Student: The target is lipid-A-disaccharide synthase from Flavobacteriales: MKIYIVTGEKSGDLHASKIVASLKRKSKNIFFRGWGGDNLKESGVDIVKHISETSFMGFTSVIKNIFSIIKNIRFCKKDILSYHPDVLLLVDYPGFNLKIAKFAKKRGIKVFYYIPPKVWAWNTNRINILKKYVDHIIVSFPFEVDFYKKYNIEVNYFGNLILDEVNKIKESNNSSDSVIALLPGSRKQEIDLILPKMLSVVSAFPNYNFTIGATKLFSEKYYESFLKNKDVNIVYDETYALLNRAEVALVTSGTATLETAFLNVPQVVCYKTNPITYFLAKLFIKTSFISLVNILMKKEVVNEIIQEDLNKFNLIDAINHAINNKKLIQDDYHKLRELFNSNNQLSSDRIADFVIKSI

The starting minibinder is: DDYFLYEFLNSSDLEQPFMLFDYIMERARKKFGDNFTFEEFMEIVKEIAKKFGLSDEQEKLLKAVMAALYIMYVILEKEDD

In silico complex, binder last:
Amino acid sequence: MKIYIVTGEKSGDLHASKIVASLKRKSKNIFFRGWGGDNLKESGVDIVKHISETSFMGFTSVIKNIFSIIKNIRFCKKDILSYHPDVLLLVDYPGFNLKIAKFAKKRGIKVFYYIPPKVWAWNTNRINILKKYVDHIIVSFPFEVDFYKKYNIEVNYFGNLILDEVNKIKESNNSSDSVIALLPGSRKQEIDLILPKMLSVVSAFPNYNFTIGATKLFSEKYYESFLKNKDVNIVYDETYALLNRAEVALVTSGTATLETAFLNVPQVVCYKTNPITYFLAKLFIKTSFISLVNILMKKEVVNEIIQEDLNKFNLIDAINHAINNKKLIQDDYHKLRELFNSNNQLSSDRIADFVIKSI
Amino acid sequence: DDYFLYEFLNSSDLEQPFMLFDYIMERARKKFGDNFTFEEFMEIVKEIAKKFGLSDEQEKLLKAVMAALYIMYVILEKEDD
């Protein structure tokens, strides 16, 4: 059996690699080709386009790369035809993957979509593509089953990969170092806007050790350029270890808010983006929360500090609030964890079984 | 709803302009019908820029990105037929 995989981002690469590893443990007669990063390559996928070639930074990247984007879509379609896969496994990356789904389905290829784009009533084109051109949709959150059902789109929930990864971590005593974790995200534009604001409060908490959870996607010099003689530690690709010893965290990224909550760490959600992106977000939404924690709990479990409100004084107040209300926040995190209906089987194994069964 | 805001703000750099493109396409179809022109599409882009008070530089960028995506859409739709 031949599986063609398409993902364009590091998170999708990591998640898909867990599924591939499970498929390879379950059958020696499955072969893999497609688009991904180092995690998929290490799991044994024949990578024909690396995510470093498909990851465009910033809204302006569309203008500079429009012909490359068209060329990439054409290349993907041609490579799929040449490979003749039995299964197309699309992972996130919907601007690209929705176009590939339509192409593949018209040619009798069975299409699986893991981490599909969300749809709304105004988004009729996406609703139609998901309904007509995707055979099996696999979601990461249990509420998504009912969400997609509103649009007559049937989906599958096989557990949550983030929760599985957190459950592998041994709990430790996190009080020894009085650590405040700074998780500014993995996108350069977000780090550039948010990390300076996070660092503005260092002097207000002299009894705490501030530590940046950094990614090896960026150089040490890049992170050090923000410090300006501040006494701040940096750790690389060690986010779970950092959170496991943190008393409170300042968190930017969407999935990191959930990871922080699952590791039982009080947090302040910090968000800032360019004005065009923020204005566009306001076109679609009149409502309230940007973190998965607050969205899933349907209330303000953790403070969210957004755009112009992201300043030193509001951050100090929010950090103090998180410290002073640790028990209440952790009680809500326990309720949040219960929403995921965990069991003893890994999500990657359940997804792999479903793919094998559905052929 | 709240999940849309999360998805939009946490989308990849390429997904954000694609989501906006889809939104403008739907708005153009609603206002001008299914067979709207490039000029009518760009009229919606101008309306959005004005409504949100974008600077001249920001509006120029928005127009360029949406025009590029419109051209890509036409090329790719023609090839799929």

Tutor: Every structure and outcome we discuss is predicted, and none comes from a measurement.

Student: What happens when the binder changes S to W at position 12 and E to I at position 15?

Tutor: The calculation strongly disfavors the pair. Binder S12 hydrogen-bonds to target E9, whereas W12 lies against target R187, Q189 and T277. Binder I15 still touches target P94 but cannot make glutamate's hydrogen bond to the G95 backbone or its salt bridge with R126. Losing these polar links may be the cost. The starting design remains the template, the best so far.

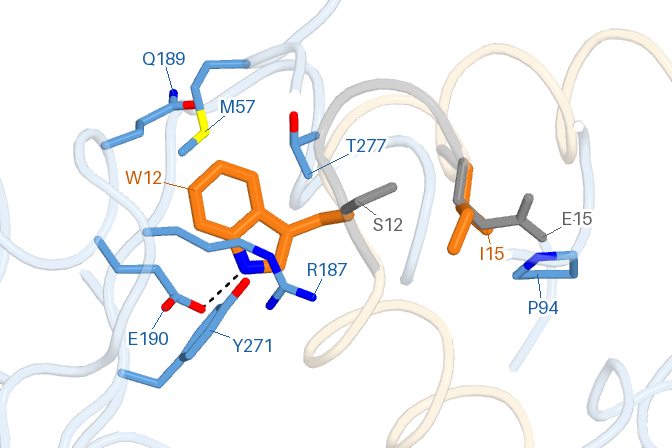
S to W at position 12 and E to I at position 15 near target P94, R187, Q189 and T277, with old side chains gray (overlaid on the new pose), new ones orange and target residues blue. Each close-up shows one of several predicted models, with close polar atoms joined by dashes; the text follows the consensus of the predictions, so the two can differ.

Student: What about L to Q at position 61, V to M at position 65 and M to Y at position 72?

Tutor: That is a poorer predicted binder, so the template stays. Along the binder's fourth helix, position 61 loosens from target T60, position 65 loses target I63, and position 72 trades target I66 and I69 for I73 and K99. This largely nonpolar stretch seems less well covered.

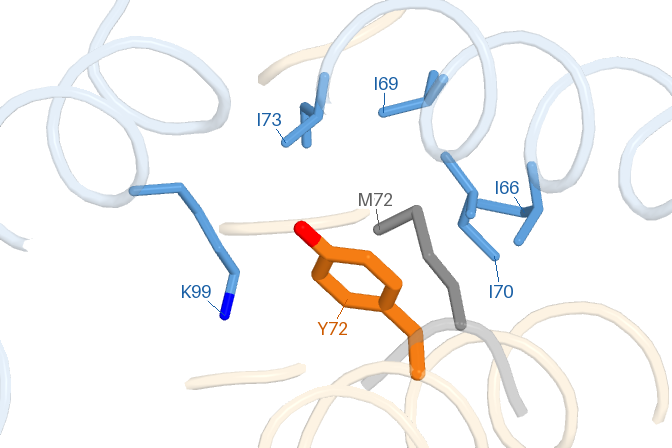
M to Y at position 72, beside target I66, I69, I70, I73 and K99.

Student: And Y to L at position 6, R to S at position 29 and L to Y at position 76?

Tutor: They are heavily disfavored by the calculation and dropped. Binder L6 keeps target L292 and I295 but exchanges G254 for I290. Binder Y76 hydrogen-bonds to the target's K99 backbone but loses I73, while position 29 has little contact to lose. Either packing change could be responsible.

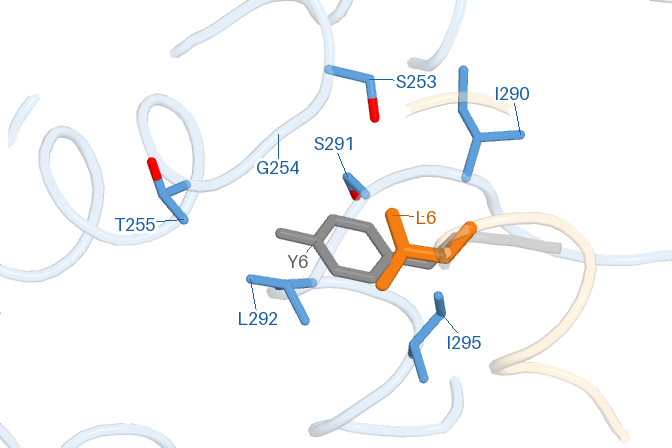
Y to L at position 6, among target G254, I290, L292 and I295.

Student: How do Y to W at position 3, D to P at position 13 and E to D at position 79 fare?

Tutor: They give a better predicted binder, which becomes the template. In the binder's first helix, W3 keeps target K118, F143 and I295 and adds L292 and L296. Binder P13 stays against target M57 and G58 without aspartate's hydrogen bond, and binder D79 preserves the salt bridge to target R74. The larger ring plausibly fills a hydrophobic patch, though this round does not isolate it. The gain comes despite binder E15 losing its bridge to target R126.

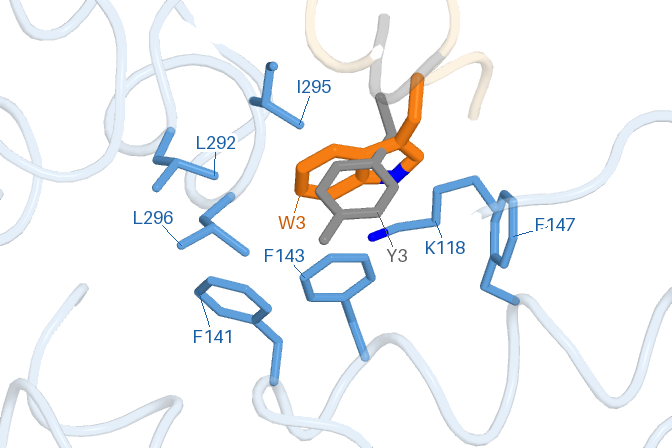
Y to W at position 3, with target K118, F143, L292, I295 and L296.

Student: What comes of Q to N at position 16, L to I at position 76 and E to G at position 77?

Tutor: A much poorer predicted binder, which is set aside. In the template, binder L76 rests on target I73 and K99, while binder Q16 and E77 only graze the target. The variant cannot be placed reliably, so there are no new contacts to explain the drop.

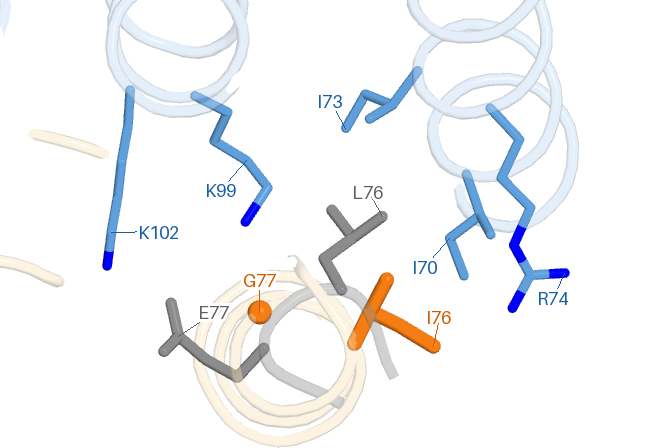
L to I at position 76 and E to G at position 77, near target I73, K99 and K102.

Student: Suppose we take L to Y at position 5, R to G at position 29 and L to K at position 61?

Tutor: The calculation has no real preference, and the template is kept. Binder Y5 retains leucine's contacts with target A281, I285, S288 and I290 and adds F289. Binder K61 still meets target T60, and position 29 gives up only a marginal contact. Largely preserved packing may explain the tie.

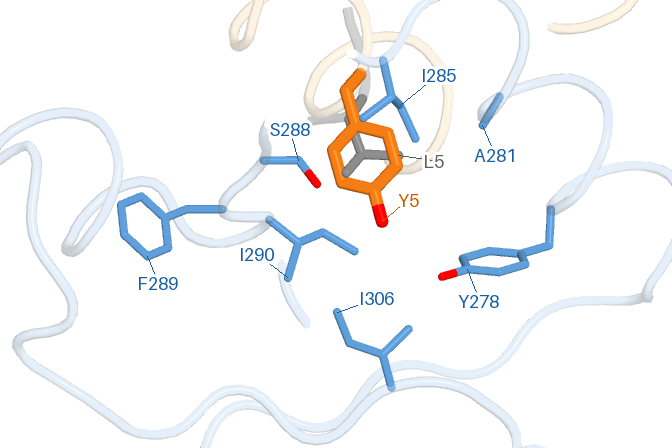
L to Y at position 5, beside target A281, I285, S288, F289 and I290.

Student: What about W to F at position 3 with N to S at position 10?

Tutor: Predicted binding is about level, so the template keeps W3 and N10. Binder F3 loses target K118 but holds F143, L292, I295 and L296, suggesting that a smaller ring can serve this patch. Binder S10 keeps the backbone hydrogen bond to target R187, while asparagine's bonds to target S253 and G254 disappear without evident net cost.

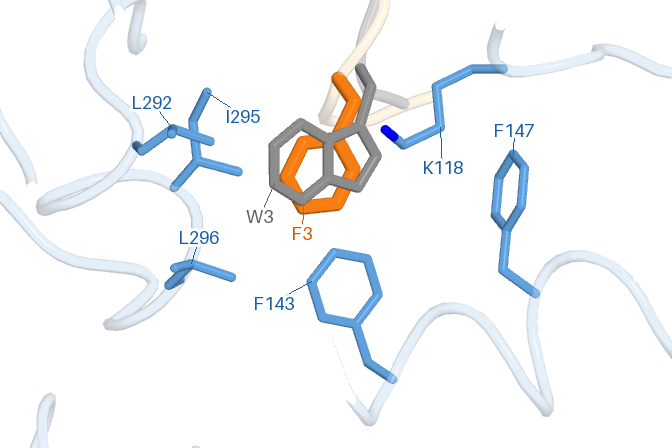
W to F at position 3, among target K118, F143, L292, I295 and L296.

Student: And F to Y at position 4, I to L at position 48 and D to A at position 79?

Tutor: This round is disfavored by the calculation and not carried forward. Binder Y4 touches target W120, W122 and F284 just as phenylalanine does, and binder L48 gains target L283. Binder A79, however, has no charge to pair with target R74. That missing salt bridge is a likely cause, though unproven.

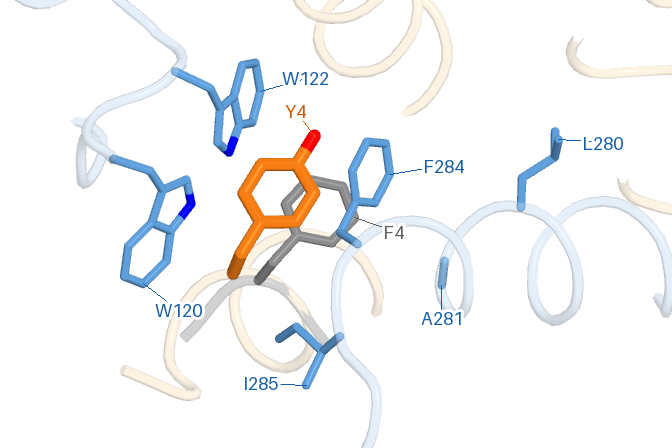
F to Y at position 4, near target W120, W122 and F284.

Student: What does L to R at position 76 do alone?

Tutor: It makes a far poorer predicted binder, so leucine stays. The arginine leaves target I73 and K99 for I70 and brings its positive charge near target R74, which loses its salt bridge with binder D79. Repulsion and lost packing probably both matter.

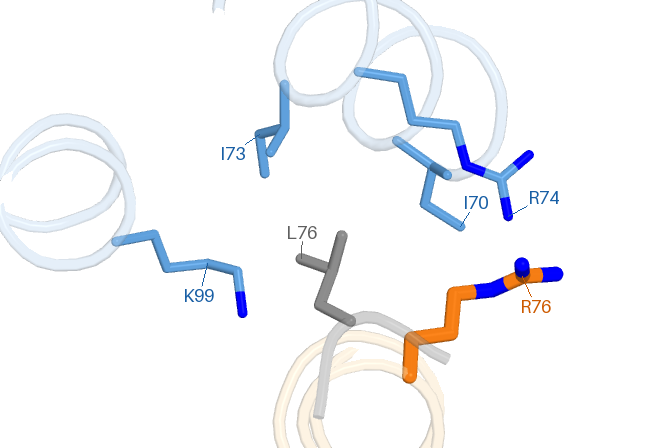
L to R at position 76, with target I70, I73, R74 and K99.

Student: How about L to W at position 5, P to Q at position 13 and M to W at position 72?

Tutor: The calculation disfavors them by a wide margin, leaving the template unchanged. Binder W5 abandons leucine's site around target I285 and I290 for F284. Binder W72 trades target I66 for I73, and binder Q13 adds target Q189. Tryptophan may be too bulky at position 5, where tyrosine fits, and both aromatics tried at position 72 lose target I66.

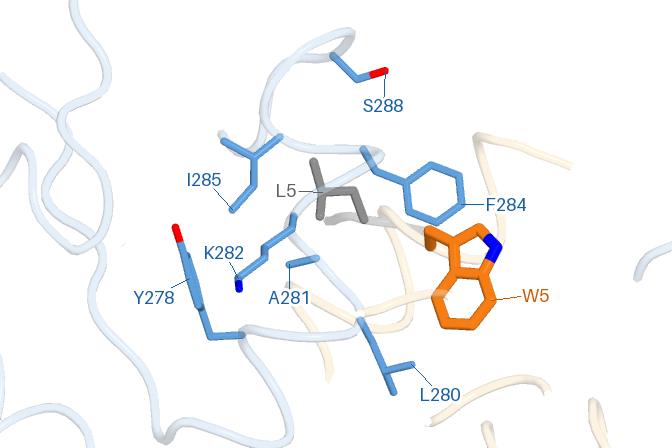
L to W at position 5, beside target A281, F284, I285 and S288.

Student: What follows from D to P at position 2, E to H at position 15 and I to A at position 75?

Tutor: The result is a poorer predicted binder, and it is not kept. Binder P2 gains target I295, but the short A75 no longer reaches target I70. Binder H15 keeps target P94 while losing Y93 and the G95 backbone hydrogen bond. Isoleucine at position 15 also loses that bond, which hints that it matters.

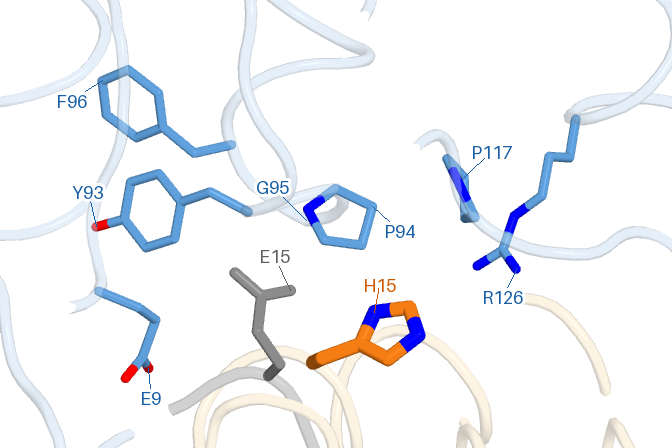
E to H at position 15, near target Y93, P94, G95 and R126.

Student: And D to S at position 2 with P to S at position 17?

Tutor: The calculation favors this pair, and both enter the template. Where binder D2 only brushes target S288, S2 hydrogen-bonds to the target's F289 backbone and touches I295. Binder S17 keeps target F59 but loses V62. A small hydroxyl may suit the target loop around F289, although the credit cannot be divided between the substitutions.

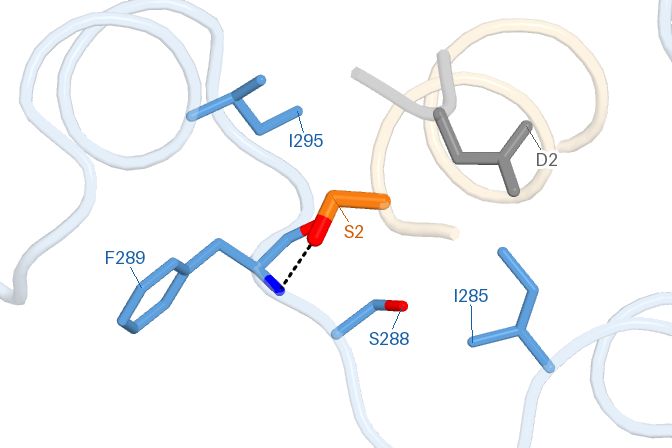
D to S at position 2, with the old binder overlaid on the new pose, near target S288, F289 and I295.

Student: What does V to L at position 65 do alone?

Tutor: It yields a better predicted binder and the new template. Binder V65 touches target F59 and I63 in the previous template, and leucine reaches V62 as well. Binder L61 also gains target F59, though some neighboring contacts lapse. The longer, branched side chain seems to fit this hydrophobic helix. Length alone may not suffice, since methionine here loses target I63.

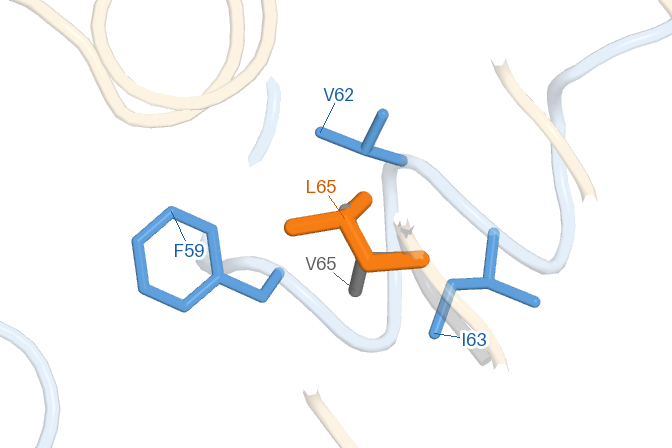
V to L at position 65, against target F59, V62 and I63.

Student: What about S to Q at position 17, Q to D at position 58 and A to S at position 68?

Tutor: They are disfavored by the calculation, so the template stands. Binder Q17 gains a hydrogen bond to the target's F59 backbone and settles against F59 and V62, but binder Q16 and L14 lose those partners. Binder D58 keeps target I276 but loses F279, and binder S68 puts a hydroxyl beside the target's nonpolar I66. Any of these might outweigh the new bond.

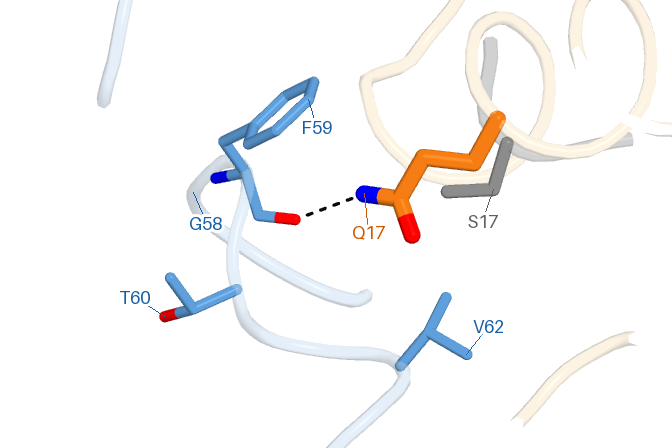
S to Q at position 17, beside target G58, F59, T60 and V62.

Student: Which design comes out best overall?

Tutor: The one carrying S2, W3, P13, S17, L65 and D79, a far better predicted binder than the start, with a confidently modelled interface: DSWFLYEFLNSSPLEQSFMLFDYIMERARKKFGDNFTFEEFMEIVKEIAKKFGLSDEQEKLLKALMAALYIMYVILEKDDD

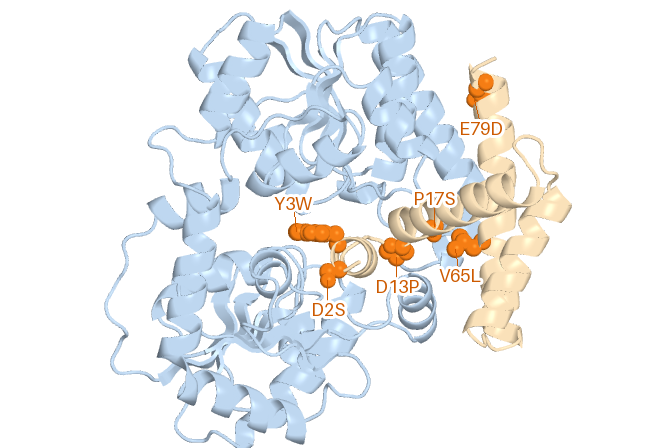
The final complex, with the target pale blue, the binder pale orange and side chains that differ from the start as orange spheres.

Student: So what does this target want from a binder?

Tutor: The predictions favor broad hydrophobic packing supported by polar anchors. On the binder's first helix, that means tryptophan or phenylalanine at position 3 against target F143, L292 and L296, an aromatic at position 4 against target W120 and W122, and leucine or tyrosine at position 5. On the fourth helix, they favor leucine at positions 65 and 76, the only choices tested singly, with M72 and I75 covering target I70.

The favored polar anchors are binder S2 at the target's S288 and F289 loop, binder E15 at the target's G95 backbone, and an acid at position 79 facing target R74. Binder D22 and D80 pair with target R126 and K77 but are never varied.

The predictions argue against arginine at position 76, close to target R74. More tentatively, because the substitutions come in groups, they discourage other replacements of L76, tryptophan at positions 5 and 12, aromatics at position 72, and removing the acids at positions 15 and 79.